The surface this nanobody covers lies mostly near the N-terminus of a MaoC-like domain-containing protein from Pseudomonadales. It runs from a loop through a short helix into a strand, with a segment from farther along the chain lying alongside.

Target sequence: MSLVPITDPNLRESLLGSCYTACKLMDDESVRGFAEISGDTNPIHLDDDYASESRYKKRIAHGLLSASLFSGIFGTQFPGAGCVYAEQSLVFKRPVYIGDEVVATAELVSIDDSGQSLEFDTRCEVKGRRVLEGRAKVFIPKQR

Starting nanobody: EVQLVESGGGLVQAGGSLRLSCVASGITLGNSANAWYRQPPGNERDWVATIAGTTAKYADSVKGRFTVSRDNAKNTLYLQMNSLEPEDTATYYCWDYSGDIWGQGTLVTVSS

The predicted pose of the binder on its target:
Amino acid sequence: MSLVPITDPNLRESLLGSCYTACKLMDDESVRGFAEISGDTNPIHLDDDYASESRYKKRIAHGLLSASLFSGIFGTQFPGAGCVYAEQSLVFKRPVYIGDEVVATAELVSIDDSGQSLEFDTRCEVKGRRVLEGRAKVFIPKQR
Amino acid sequence: EVQLVESGGGLVQAGGSLRLSCVASGITLGNSANAWYRQPPGNERDWVATIAGTTAKYADSVKGRFTVSRDNAKNTLYLQMNSLEPEDTATYYCWDYSGDIWGQGTLVTVSS
Repeated sequence: MSLVPITDPNLRESLLGSCYTACKLMDDESVRGFAEISGDTNPIHLDDDYASESRYKKRIAHGLLSASLFSGIFGTQFPGAGCVYAEQSLVFKRPVYIGDEVVATAELVSIDDSGQSLEFDTRCEVKGRRVLEGRAKVFIPKQR
Repeated sequence: EVQLVESGGGLVQAGGSLRLSCVASGITLGNSANAWYRQPPGNERDWVATIAGTTAKYADSVKGRFTVSRDNAKNTLYLQMNSLEPEDTATYYCWDYSGDIWGQGTLVTVSS
């Protein structure tokens, strides 16, 4: 499986602003599963009694669980298999509660002249409101 | 085997319309990036349109006349060409980024 650098200037320009999306319902099973694989068993995510006395008043999903959707976009949609997910910044804006549906969007904002370095504006929303945002850098390795 | 197969070309009078299809097999088009290119007789291959994710963009020479679309259930890329001009005469190729693969082309001839 081999992606190629995006060297055609017209193609590069035509890809700018393209948006790729993924959705996930943040149900109890998903949050408990993420706690297990990540090791983040903070009771704010897992314990109703603890969460009810917190500033959030209810259990919240891990911020990184929402951000993990960007990895699925890059690996399975665009650029797809073979890309290298190199950098990700994150600013968490609002909590995600159990039962919320998260919509992740990656928007292509730049491609360098070599066609190998791609930069995305990445964001997650619940009911149209921003819950996290950031930037990603993704590389397309040159084939040998 | 991975293939892209274009169809829908033919002879049409200026001002007419054609719809090109590109059916993919062995690869899923999905929401990735796909494009149409064209090669006029005796000339180099030119970019025509890109559909990537939810966004479509067009070369200035076809903007407003051509529309690119994708039907993921049929694994098919389309190019709707309206208000055709003799300068649109070319072999039209579809392209898939994820496989870096081209179709064999379909000839469009626009007569005056």

All structures and binding outcomes here are computed, not measured. Residues are numbered sequentially along each chain, not by an antibody scheme. Every substitution is in the binder, and each variant is built from and compared with the incumbent, the best design so far.

Does T54M+K57T compromise binding? Yes, predicted binding suffers. In the starting CDR2, Thr54 makes a backbone-to-backbone hydrogen bond with target Cys19, while Lys57 bonds to the backbone of target Glu13 and Leu16 and rests against Ser14. The variant cannot be placed reliably on the target. Threonine is probably too short to replace the lysine's bonds, though either substitution could be responsible.

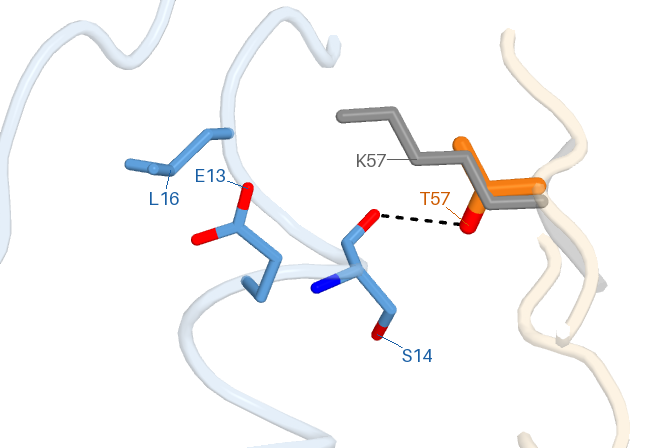
K57T beside target Glu13, Ser14 and Leu16, with the old side chain gray, the new one orange and target residues blue. These views use one predicted model apiece and draw its polar contacts as dashes; the text goes by what most predictions agree on, which may be fewer bonds.

Is G53S+S98A a gain or a loss for binding? A predicted gain, and this variant becomes the incumbent. Gly53 in CDR2 only grazes target Cys19 and Tyr20, whereas serine hydrogen-bonds to the Cys19 backbone and lies against Tyr20. In CDR3, position 98 stays marginal to the target's N-terminus. The contacts point toward Ser53, but the two effects are not separated.

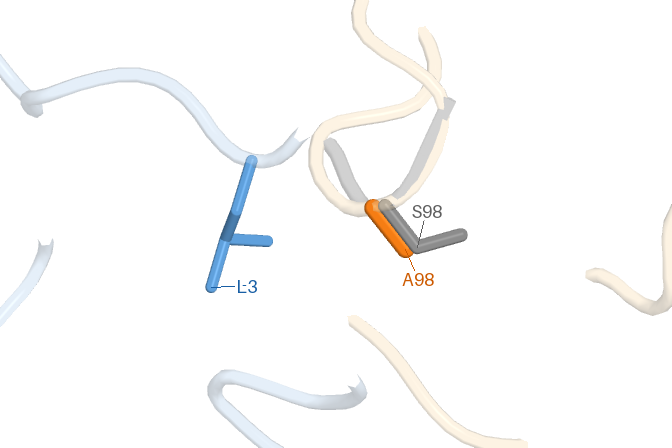
S98A beside target Leu3.

Does T55F+K57R loosen the binder's hold? Yes, the modelled hold is reduced. Thr55 in CDR2 skims target Gly17 and Ser18, and phenylalanine presses against both, plus Leu15. Arg57 keeps the lysine's contacts with target Ser14 and Leu16. These contacts do not explain the loss, and touching more surface evidently guarantees nothing.

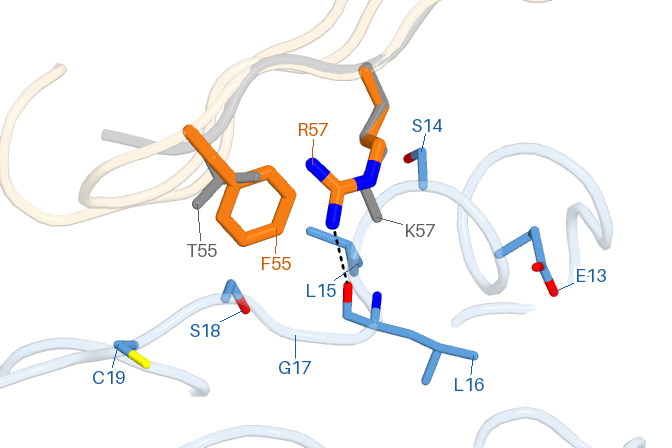
T55F+K57R along target residues Glu13 through Cys19.

Verdict on S53P? Beneficial in the prediction, so proline is carried forward. It keeps the contact with target Tyr20 and gives up serine's bond to the Cys19 backbone, but binder Thr54 now bonds to that backbone. Elsewhere, binder Tyr97 loses its bond to the backbone of target Val4. Proline's rigid ring may hold CDR2 in a shape that suits the strand.

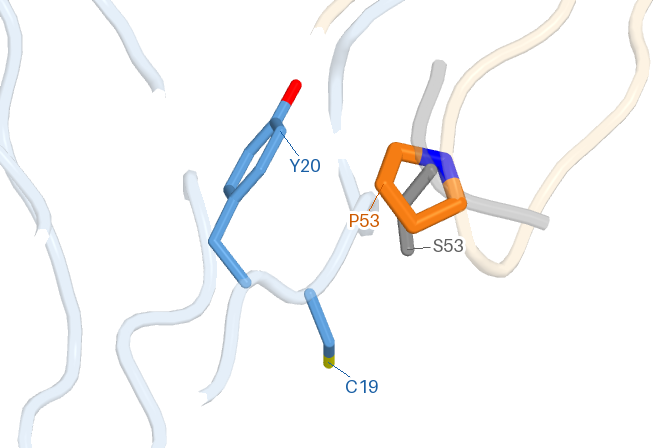
S53P beside target Cys19 and Tyr20.

With I101E, would the binder hold on more firmly? No, it is expected to hold about as before, and the incumbent stays. Ile101 in CDR3 touches target Met1, while glutamate finds no lasting partner. In CDR1, Ser32 gains a bond to the backbone of target Gln77, and Ala33 meets target Phe78. Either these changes offset one another or the Met1 contact matters little.

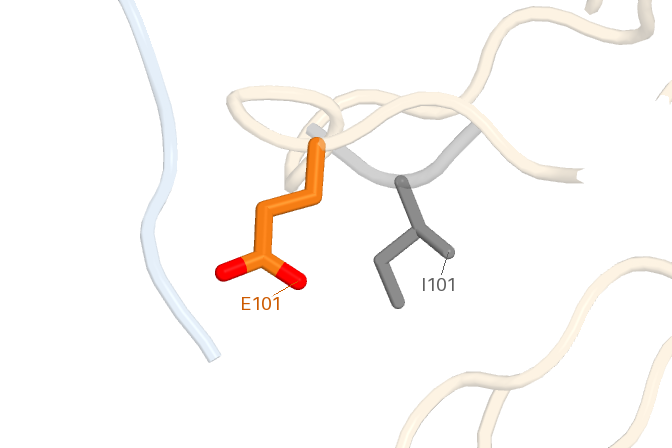
I101E, with the old binder laid onto the new pose and no target residue near enough to draw.

What is the binding verdict on T50W+G99V? Unfavorable: predicted binding is much weaker. Thr50 in CDR2 hydrogen-bonds to target Ser14 and fits against Ser14 and Leu15, while Gly99 in CDR3 hardly reaches target Met1. No dependable complex emerges for the variant. Tryptophan plausibly crowds the helix while removing the bonding hydroxyl, although valine could also strain CDR3.

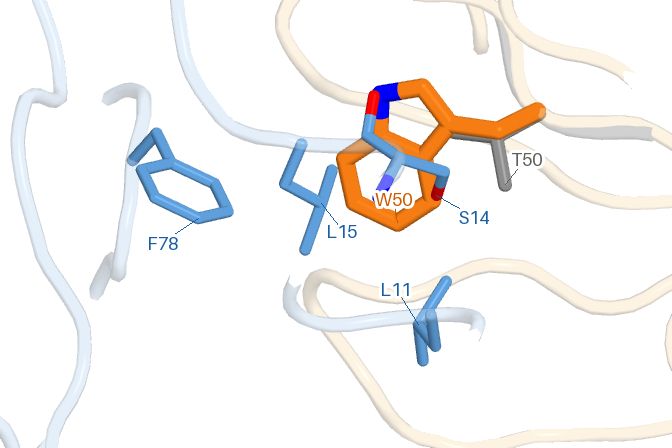
T50W laid onto the earlier design's pose, among target Leu11, Ser14, Leu15 and Phe78.

Does T55I compromise binding? No, computed binding is intact but no better, so threonine stays. Both side chains lean on target Ser18, and binder Tyr97 regains its bond to the backbone of target Val4. Isoleucine shares threonine's branched shape without its hydroxyl, which suggests that position 55 does not need that group.

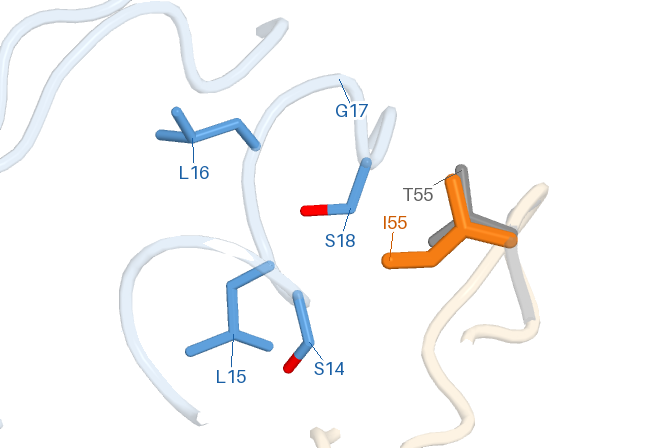
T55I along target residues Ser14 through Ser18.

Would you call T54I a gain or a loss? A large predicted loss. Binder Thr54 both touches target Cys19 and hydrogen-bonds to its backbone, and isoleucine keeps only the touch. New contacts from binder Ser32 and Ala33 to target Gln77 and Phe78 do not compensate. The exchange tolerated one position along probably fails here because it leaves a polar backbone group without its partner.

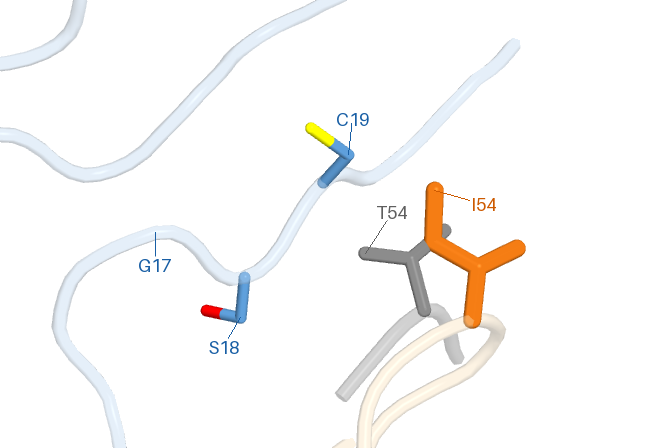
T54I beside target Gly17, Ser18 and Cys19.

Does P53F reduce how well the binder holds the target? Yes, the modelled hold drops sharply. Binder Pro53 nestles against target Tyr20, but phenylalanine yields no trustworthy bound arrangement. Since glycine, serine and proline all fit here, the large ring likely lacks room, and any shaping by proline is lost too.

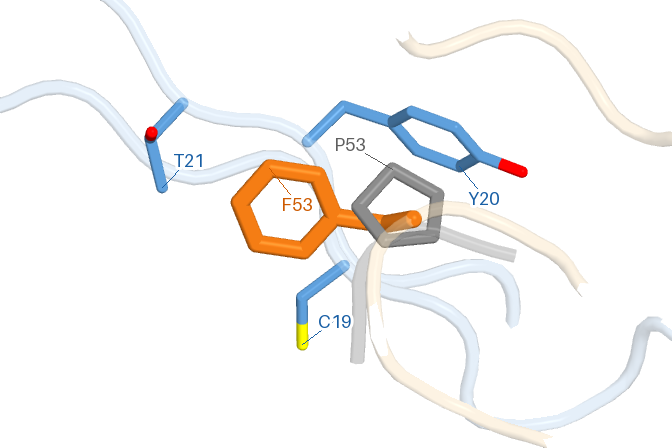
P53F beside target Cys19, Tyr20 and Thr21.

Verdict on T55Y? Strongly detrimental, by prediction. Binder Thr55 sits against target Ser18, while the tyrosine variant's placement is too uncertain to read contacts from. With isoleucine tolerated and phenylalanine part of a losing pair, this position seems to prefer compact side chains to aromatic ones.

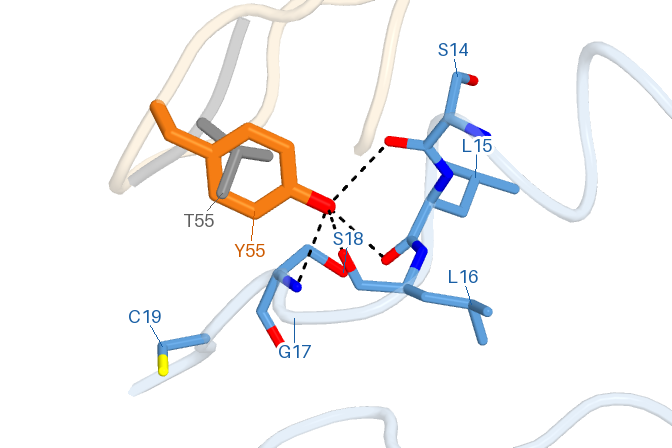
T55Y along target residues Ser14 through Cys19.

Would A52Y+K57L give a firmer hold? No, the expected hold is far weaker, with no convincing docked structure. Ala52 in CDR2 lightly brushes target Ser18 and Tyr20, so tyrosine may be too large there. Leucine's side chain also cannot reproduce the bond from binder Lys57 to the backbone of target Leu16. Either or both could account for the loss.

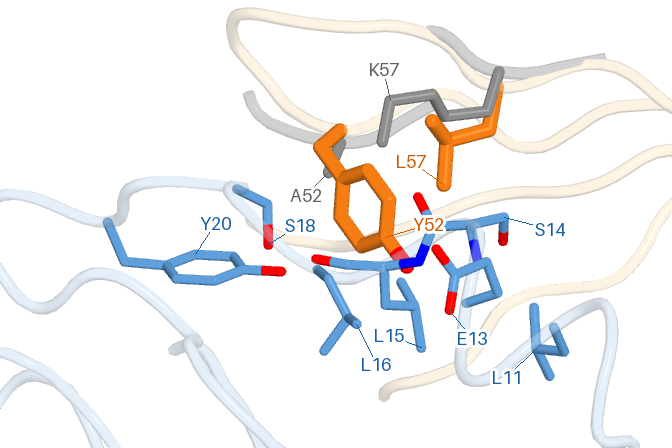
A52Y+K57L laid onto the earlier design's pose, near target Ser14, Leu16, Ser18 and Tyr20.

What is the binding verdict on N31D? Indifferent: no real predicted change, and it is not kept. Asn31 in CDR1 is at the fringe of target Tyr20 and Gln77. Aspartate sits more closely against Gln77, and binder Ser32 gains a bond to that residue's backbone. The added charge shows no salt bridge, which may be why it brings nothing.

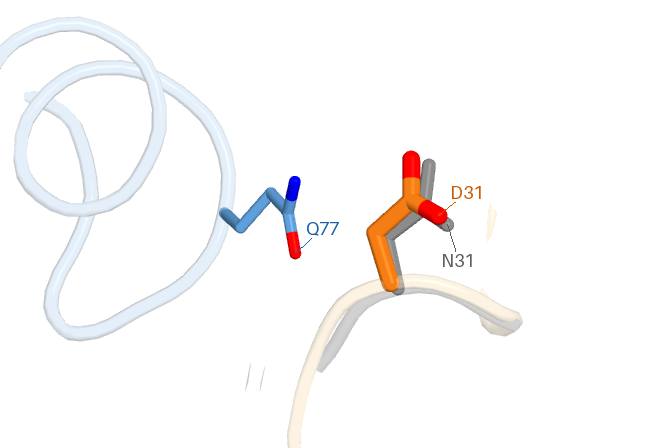
N31D beside target Gln77.

Is binding compromised by D100I? No, modelled binding is about level, and the incumbent stands. Aspartate and isoleucine at this CDR3 position both contact target Val4, and binder Ser32 and Ala33 again pick up target Gln77 and Phe78. A more hydrophobic partner for Val4 apparently offers little.

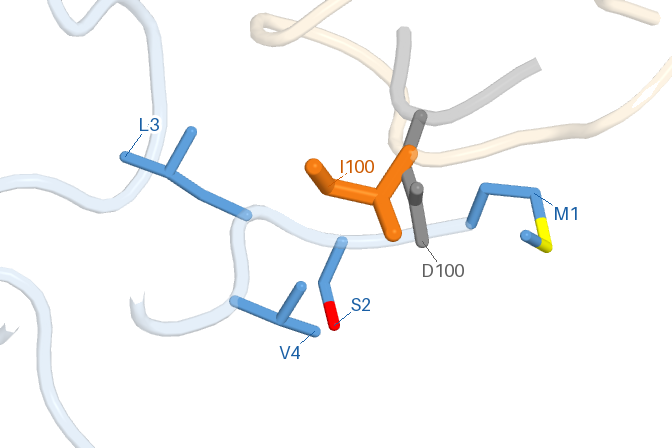
D100I beside target Met1, Ser2, Leu3 and Val4.

Is Y97F a gain or a loss? A computed gain, and it joins the incumbent. Both rings reach from CDR3 into the hydrophobic cluster of target Leu3, Ile6, Phe78 and Pro79. The unchanged contacts do not explain the gain by themselves. However, the tyrosine's bond to target Val4 is already absent after S53P, so removing its hydroxyl may spare the cost of burying an unpaired polar group.

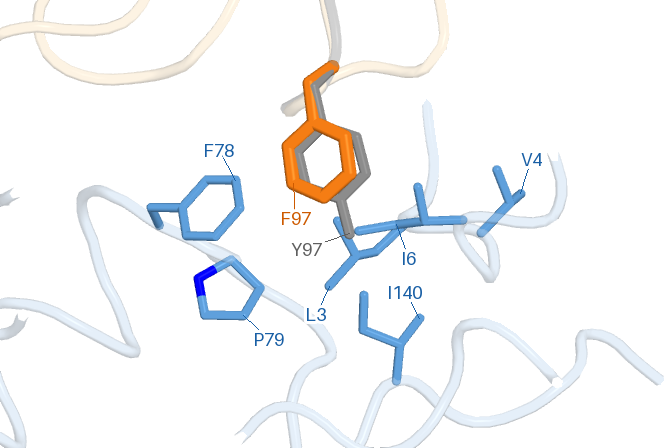
Y97F among target Leu3, Val4, Ile6, Phe78, Pro79 and Ile140.

Does N31S+G99S weaken the hold? No, the predicted hold becomes firmer, and both substitutions are kept. Binder Ser31 lies against target Gln77, as asparagine does in the incumbent's model. Binder Gly99 glances off target Met1 and Ser2, and its replacement off Ser2 alone. The contacts offer no clear explanation, and neither substitution can take sole credit.

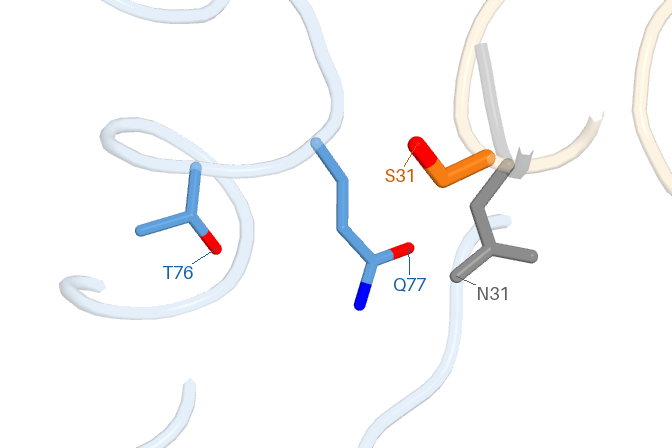
N31S beside target Thr76 and Gln77.

Verdict on D100Q? Neutral in the prediction, so aspartate stays. Glutamine trades contact with target Val4 for Met1 and Leu3. Binder Ile101 gains target Met1, while binder Thr50 loses target Leu15. As with isoleucine, position 100 appears tolerant.

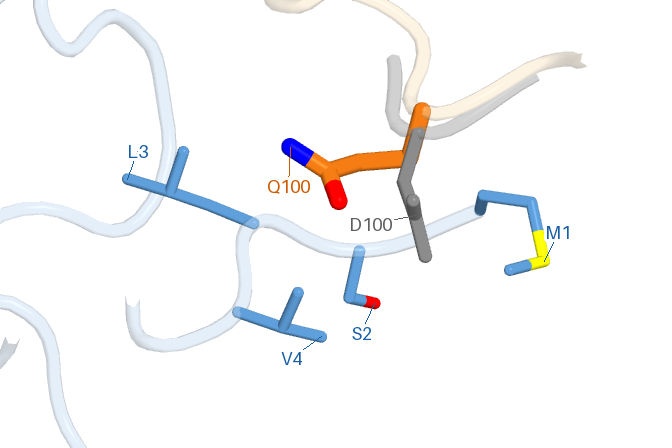
D100Q beside target Met1, Ser2, Leu3 and Val4.

The best design overall carries N31S+G53P+Y97F+S98A+G99S and is predicted to bind far better than the start, with a confidently modelled interface.

Final sequence: EVQLVESGGGLVQAGGSLRLSCVASGITLGSSANAWYRQPPGNERDWVATIAPTTAKYADSVKGRFTVSRDNAKNTLYLQMNSLEPEDTATYYCWDFASDIWGQGTLVTVSS

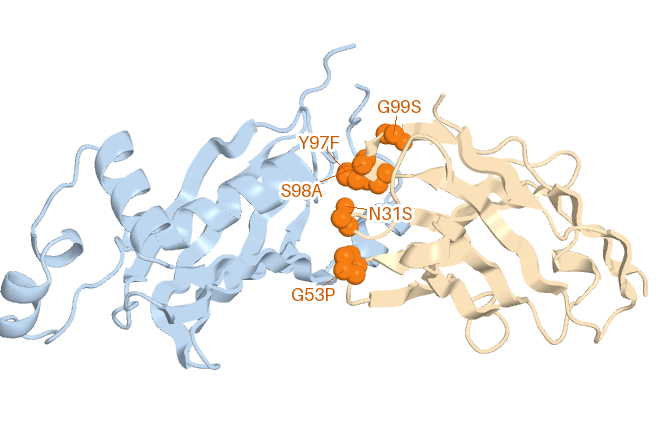
The final complex, with the target pale blue, the binder pale orange and side chains that differ from the start as orange spheres.

Against this target, the predictions favor a compact CDR2 that hydrogen-bonds along the helix and strand: Thr50 to target Ser14, Thr54 to the backbone of target Cys19, and Lys57 to the backbone of target Leu16, with Pro53 against target Tyr20. In CDR3 they favor phenylalanine over tyrosine at 97, facing the target's hydrophobic cluster. Binder Tyr37, Trp47 and Trp95 also line the interface, meeting target Asp8, Asn10 with Ser14, and Leu11 respectively, though no variant tests them.

The serines at binder positions 31 and 99 are favored as a pair, while positions 100 and 101 tolerate the changes tried without benefit. The predictions argue against aromatic bulk at binder positions 53 and 55 and against giving up the hydrogen bond at 54. Less certainly, because the evidence comes from paired substitutions, they also discourage large rings at 50 and 52 and replacing Lys57.